# Shaping a nanobody against a YchJ-like protein

The surface covered by this nanobody consisted mostly of strands and loops, with acidic side chains scattered among aromatic ones. It belonged to a bacterial YchJ-like middle NTF2-like domain-containing protein, whose sequence here may represent a single domain. Every structure and outcome below came from computational prediction, and none from experiment.

Target sequence: MRTASTAERLMRSRFSAFAVHDAAYLLRSWHPSTRPEEIDFDPRLRWTRLEILGTTDGTPFHTEGTVEFRAHYTVRGEEGSQHENSRFARVDGAWVYVDAME

Starting nanobody: QVQLQESGGGLVQAGGSLRLSCAASGITGQILYMAWYRQTPGKQRERIAIIYNKGATAYVDSVKGRFTISRDDAKNTMYLQMNSLIPEDTAVYYCNLRILDYGRNISFWGRGTQVTVSS

Numbering runs sequentially along each chain and follows no antibody scheme. Each mutant was compared with the parent, meaning the best design up to that point. Replacements were always in the binder.

## 1. Gly103Ile

With Gly103Ile in CDR3, predicted affinity worsened. The glycine had formed a backbone-to-backbone hydrogen bond with the target's Asp40, whereas the mutant had no reliable pose. A branched side chain may have disturbed that close approach.

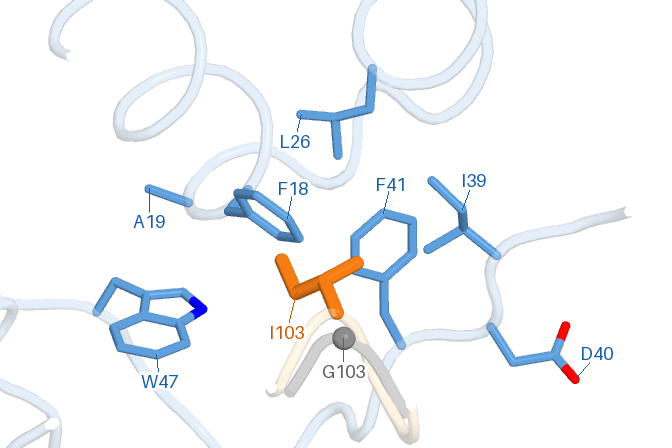
Gly103Ile laid onto the parent's pose near target Phe18, Asp40 and Trp47, with the old side chain gray, the new one orange and target residues blue. Only one of the repeated predictions is pictured each time, with dashes for its possible hydrogen bonds; a bond that most other predictions lack is treated as absent in the text.

## 2. Asn53Ser

The model suggested that Asn53Ser in CDR2 left affinity about where it was. Neither residue made steady contact with the target, so there was apparently little to gain or lose. The parent was kept.

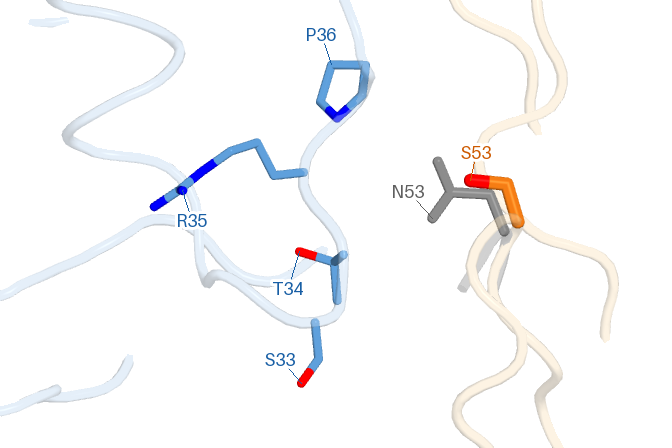
Asn53Ser beside target Ser33, Thr34, Arg35 and Pro36.

## 3. Gly103Trp

The Gly103Trp mutant looked like a far worse binder than the parent in the prediction. Glycine's backbone bond to target Asp40 gave way to an uncertain placement, perhaps because the large indole ring was hard to accommodate.

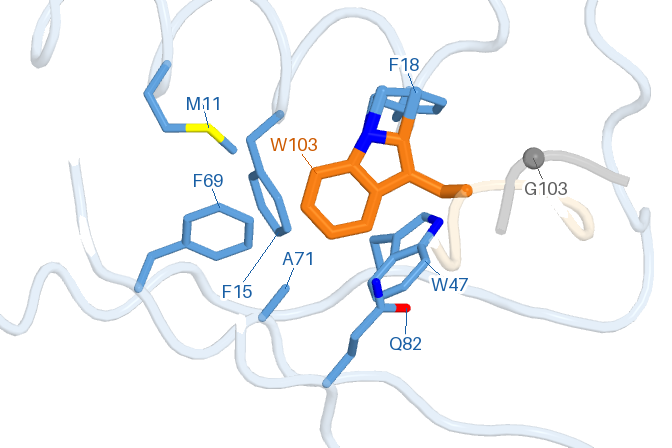
Gly103Trp with target Phe15, Phe18 and Trp47.

## 4. Gly103Tyr

In the Gly103Tyr mutant, predicted recognition of the target was poorer than in the parent. Again no dependable pose emerged, suggesting that the stretch of CDR3 beside target Asp40 needed glycine's small size or backbone freedom.

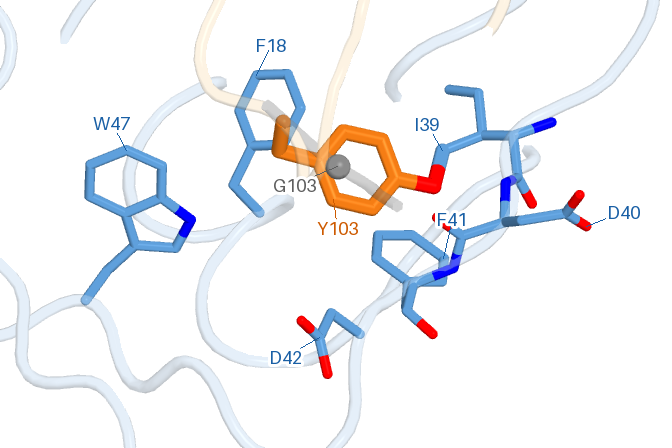
Gly103Tyr with target Phe18, Asp40 and Trp47.

## 5. Tyr102Ile

With Tyr102Ile in CDR3, computed affinity fell sharply. The tyrosine had lain against the target's Asp40, Phe41 and Asp42, and the mutant could not be placed with confidence. Isoleucine presumably made a poor substitute for a broad ring with a polar tip.

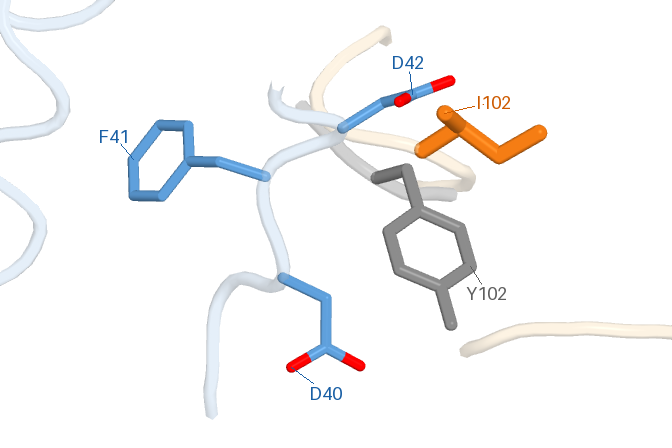
Tyr102Ile beside target Asp40, Phe41 and Asp42.

## 6. Leu32Trp and Tyr33Lys

The model suggested that Leu32Trp and Tyr33Lys, both in CDR1, together raised affinity. Leu32 had rested on the target's Trp30 and Pro36. Trp32 kept Trp30, reached Tyr97, Asp99 and Ala100, and hydrogen-bonded to the Thr34 backbone. Tyr33 had only packed against target Asp99, while Lys33 formed a salt bridge with it and bonded to the Ala100 backbone.

Elsewhere, binder Ala56 met target Ser33, Arg104 met Tyr73, and Asn105 bonded to Glu84. Binder Arg47 and Lys54 lost hydrogen bonds to the target backbone, and Arg98 lost its salt bridge to Glu84. Broader packing and complementary charge plausibly outweighed these losses, though neither replacement could be credited alone. This mutant became the parent.

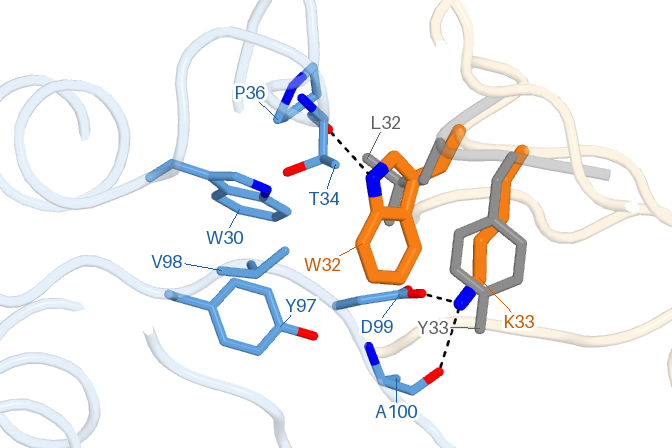
Leu32Trp and Tyr33Lys with target Trp30, Thr34, Tyr97, Asp99 and Ala100.

## 7. Asn105Asp

The Asn105Asp mutant looked like neither a better nor a worse binder in the model. This CDR3 asparagine had hydrogen-bonded to target Glu84 and, through its backbone, to Gln82. Aspartate instead put a negative charge near Glu84. Among other shifts, binder Arg47 traded its salt bridge with target Asp99 for one with Glu102, so rearrangement may have offset the repulsion. The parent stayed.

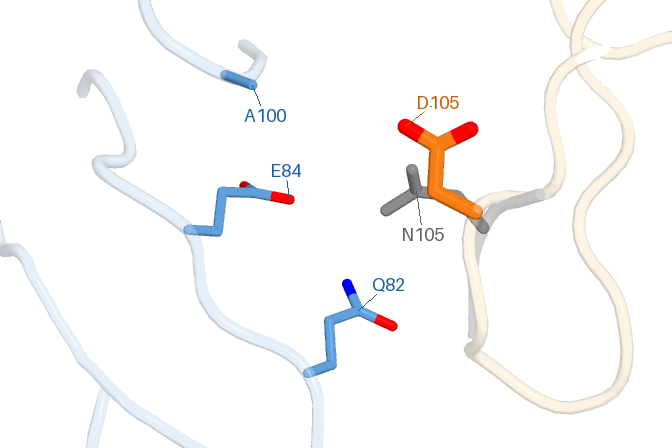
Asn105Asp near target Gln82 and Glu84.

## 8. Arg104Met

In the Arg104Met mutant, modelled recognition was far poorer than in the parent. The CDR3 arginine had packed against the target's Leu45, Trp47 and Tyr73; methionine yielded no trustworthy pose. Arginine's flat, positively charged tip pairs well with aromatic rings, which may be why a long hydrophobic chain was insufficient.

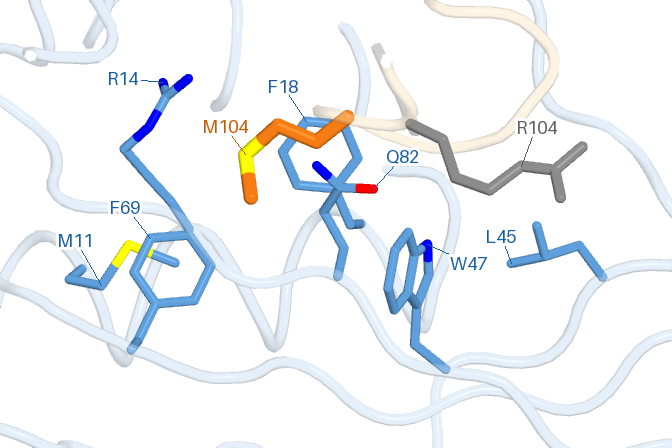
Arg104Met with target Phe18, Leu45 and Trp47.

## 9. Ala56Thr

With Ala56Thr in CDR2, predicted affinity was roughly maintained. Threonine kept alanine's contact with target Ser33 and added a hydrogen bond to its backbone, while binder Lys54 settled against target Arg35. The new bond may merely have replaced one to water. The change was not carried forward.

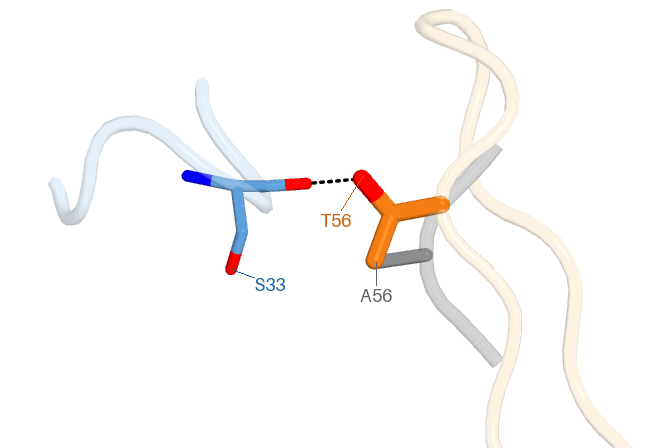
Ala56Thr beside target Ser33.

## 10. Gly103Asn and Asn105Thr

The model suggested that Gly103Asn with Asn105Thr left affinity much lower than before. In this parent, Gly103 only grazed target Phe18, Asp40 and Trp47, while Asn105 bonded to Gln82 and Glu84. The mutant had no convincing pose. Earlier results made the loss of glycine a suspect, but the effects were not separated.

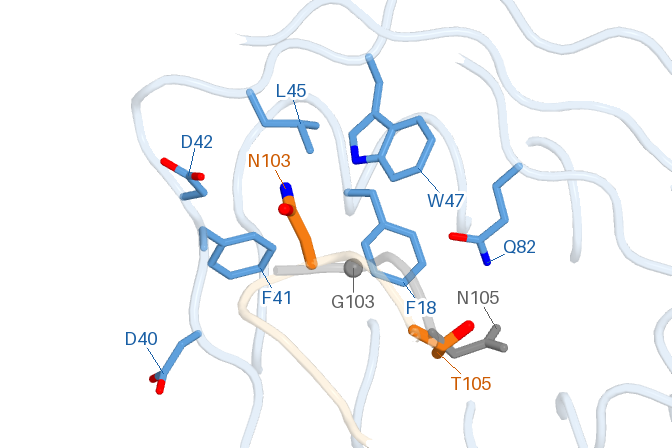
Gly103Asn and Asn105Thr near target Phe18, Asp40, Trp47 and Gln82.

## 11. Leu100Val and Asn105Ser

The mutant carrying Leu100Val and Asn105Ser looked like a far worse binder in the prediction, and its placement was uncertain. Both replacements shortened CDR3 side chains. Valine might have fallen short of leucine's partners on the target, Trp30 and Pro36, or serine might have missed Glu84.

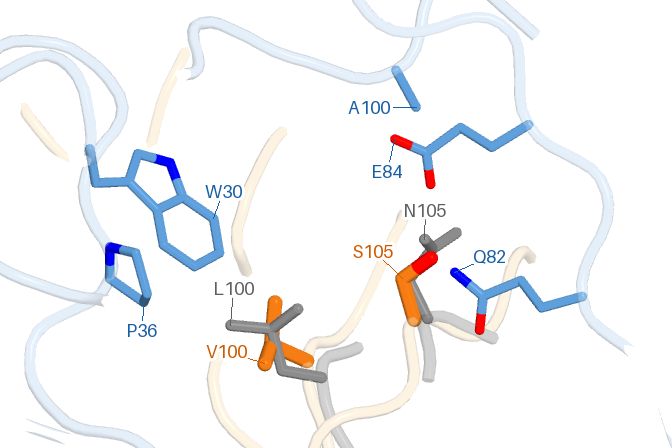
Leu100Val and Asn105Ser with target Trp30, Pro36, Gln82 and Glu84.

## 12. Gly103Lys and Arg104Val

With Gly103Lys and Arg104Val together, computed recognition was poorer than in the parent. Lys103 only brushed target Leu45, and of arginine's partners Val104 retained just Trp47. Binder Trp32 and Asn53 gained contact with target Pro36, but Trp32 and Lys33 lost Ala100, and Arg47 lost its bridge to Asp99. The disturbance thus seemed to spread beyond CDR3, with either replacement a possible cause.

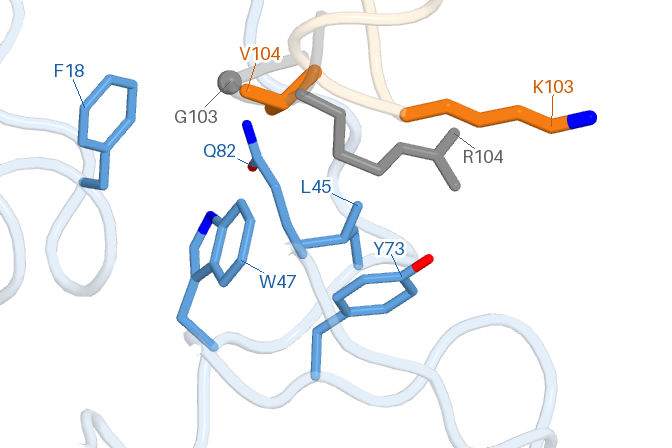
Gly103Lys and Arg104Val near target Leu45, Trp47 and Tyr73.

## 13. Ala58Glu

With Ala58Glu in CDR2, predicted affinity improved. Alanine had made no steady target contact, whereas glutamate formed a salt bridge with the target's Arg87. The binder's framework Arg47 had sat close to that same arginine in the starting design, so the acid may also have eased a repulsion. This mutant became the parent.

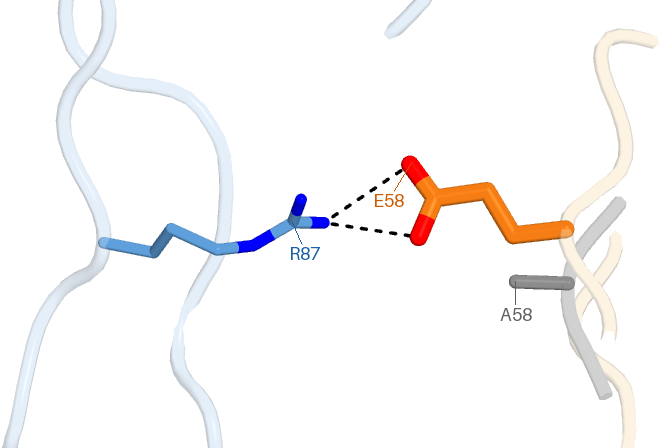
Ala58Glu beside target Arg87.

## 14. Arg104Tyr

The model suggested that Arg104Tyr lowered affinity greatly. In this parent, the arginine hydrogen-bonded to target Tyr73 as well as packing on it, Leu45 and Trp47. Tyrosine produced no secure pose. Like methionine, it lacked the charged tip that this aromatic patch appeared to prefer.

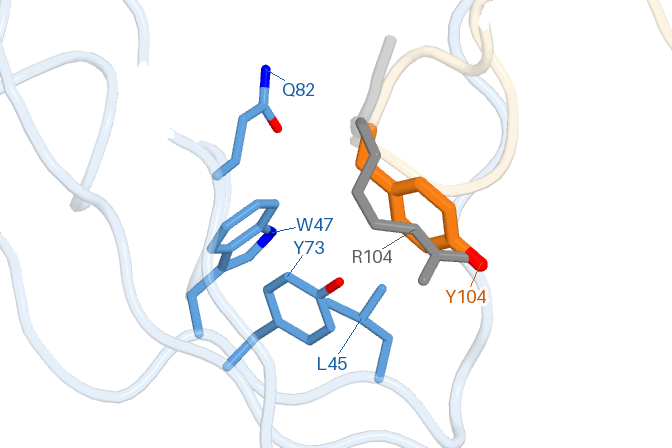
Arg104Tyr with target Leu45, Trp47 and Tyr73.

## 15. Tyr102Phe

The Tyr102Phe mutant looked like a worse binder than the parent in the model. Phenylalanine lay against the same target residues, Asp40, Phe41 and Asp42, so the contacts did not explain the decline. The hydroxyl may simply have suited these acidic surroundings.

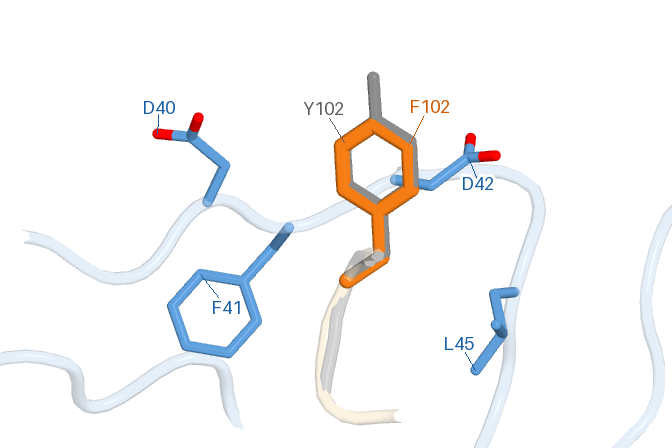
Tyr102Phe beside target Asp40, Phe41 and Asp42.

## 16. Trp32Tyr and Ala56Leu

In the mutant with Trp32Tyr and Ala56Leu, predicted recognition was poorer. Tyr32 kept target Trp30 but lost Tyr97, Asp99, Ala100 and the bond to Thr34, while Leu56 touched Ser33 as alanine had. Binder Lys54 regained a bond to the target's Pro32 backbone, but Arg47 lost its bridge to Asp99 and Asn105 its bond to Glu84. The smaller ring was a plausible cause, although it was not tested alone.

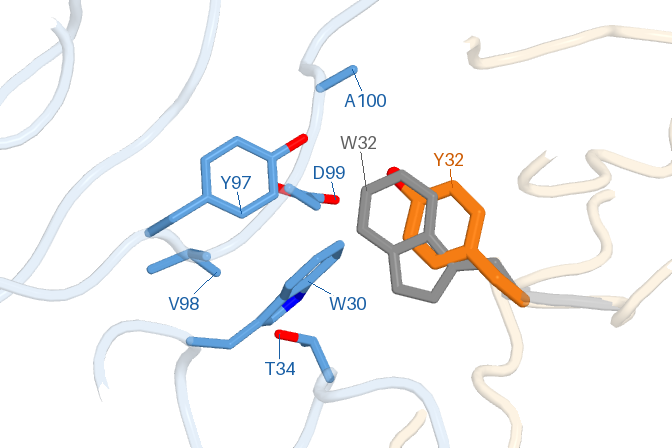
Trp32Tyr with target Trp30, Thr34, Tyr97, Asp99 and Ala100.

## 17. Asn53Ser

With Asn53Ser, now made in the Glu58 parent, computed affinity improved. Asparagine had skimmed the target loop from Thr34 to Glu37, and serine skimmed only Arg35 and Pro36. Such faint contacts offered no clear explanation. The same replacement had been neutral in the starting design, so its effect may have depended on the intervening changes. This mutant became the parent.

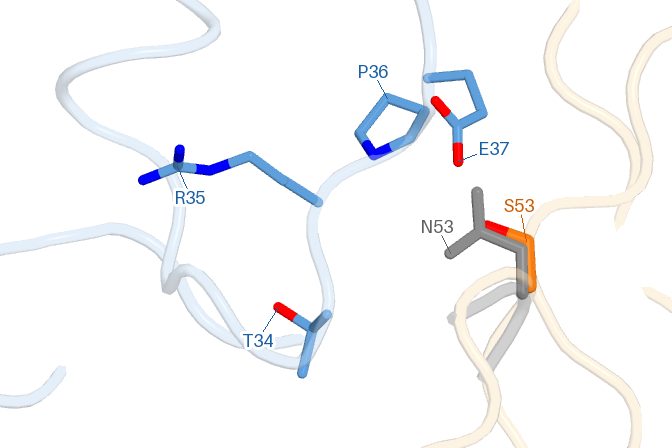
Asn53Ser near target Thr34, Arg35, Pro36 and Glu37.

## 18. Lys54Ile and Tyr102Gly

The model suggested that Lys54Ile with Tyr102Gly left affinity far lower. Lys54, in CDR2, had rested against target Arg35 despite their like charges, and Tyr102 had covered Asp40 through Asp42. No reliable pose remained. Losing the ring could account for this, given the other results at position 102, but the isoleucine's share was unknown.

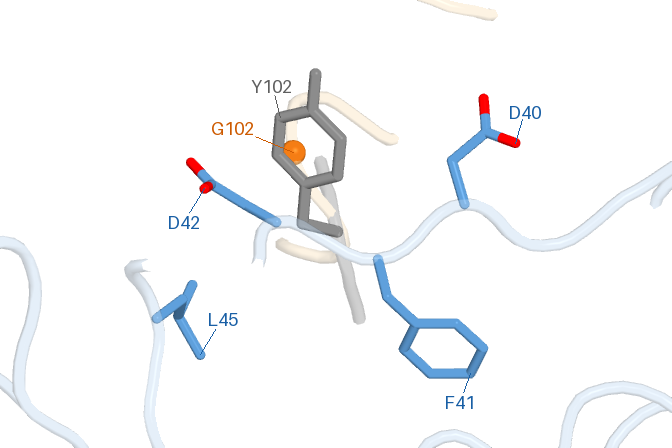
Tyr102Gly laid onto the parent's pose beside target Asp40, Phe41 and Asp42.

## 19. Leu100Tyr

The Leu100Tyr mutant looked like a worse binder in the prediction. Tyrosine left leucine's site on target Trp30 and Pro36 for Phe18 and Ile39, and binder Arg104 lost its hydrogen bond to Tyr73. The ring was probably too large for the original site.

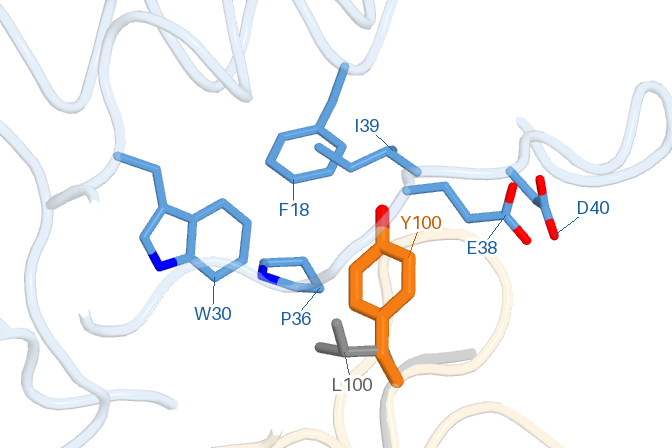
Leu100Tyr with target Phe18, Trp30, Pro36 and Ile39.

## The resulting design

The best design was mutant 17, carrying Leu32Trp, Tyr33Lys, Asn53Ser and Ala58Glu. It was predicted to bind far better than the starting nanobody, with moderate confidence in its interface.

Final nanobody: QVQLQESGGGLVQAGGSLRLSCAASGITGQIWKMAWYRQTPGKQRERIAIIYSKGATEYVDSVKGRFTISRDDAKNTMYLQMNSLIPEDTAVYYCNLRILDYGRNISFWGRGTQVTVSS

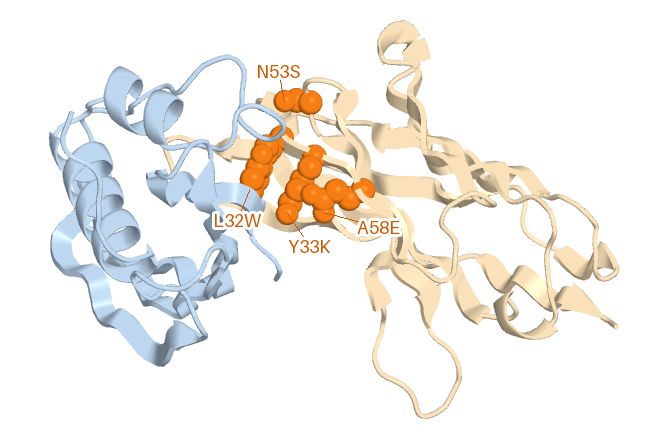
The final complex, with the target pale blue, the binder pale orange and side chains that differ from the start as orange spheres.

## What the target wanted

The predictions favored tryptophan at binder position 32, spanning target Trp30 and Tyr97, together with lysine at 33 facing Asp99. They also favored an acid at 58 opposite Arg87 and, in that setting, serine at 53. Binder Gln30, bonded to the backbone of target Glu37 and Glu38, and Arg47 and Tyr52, both engaging Asp99, contributed contacts but were never varied.

In CDR3, they favored a medium-sized hydrophobic leucine at 100, tyrosine with its hydroxyl at 102, glycine at 103, and arginine at 104 against the target's Leu45, Trp47 and Tyr73. Positions 56 and 105 tolerated threonine and aspartate, respectively, without gain. The changes to avoid, by these predictions, were adding a side chain at 103, removing the ring or hydroxyl at 102, resizing Leu100, and exchanging Arg104 for an uncharged residue.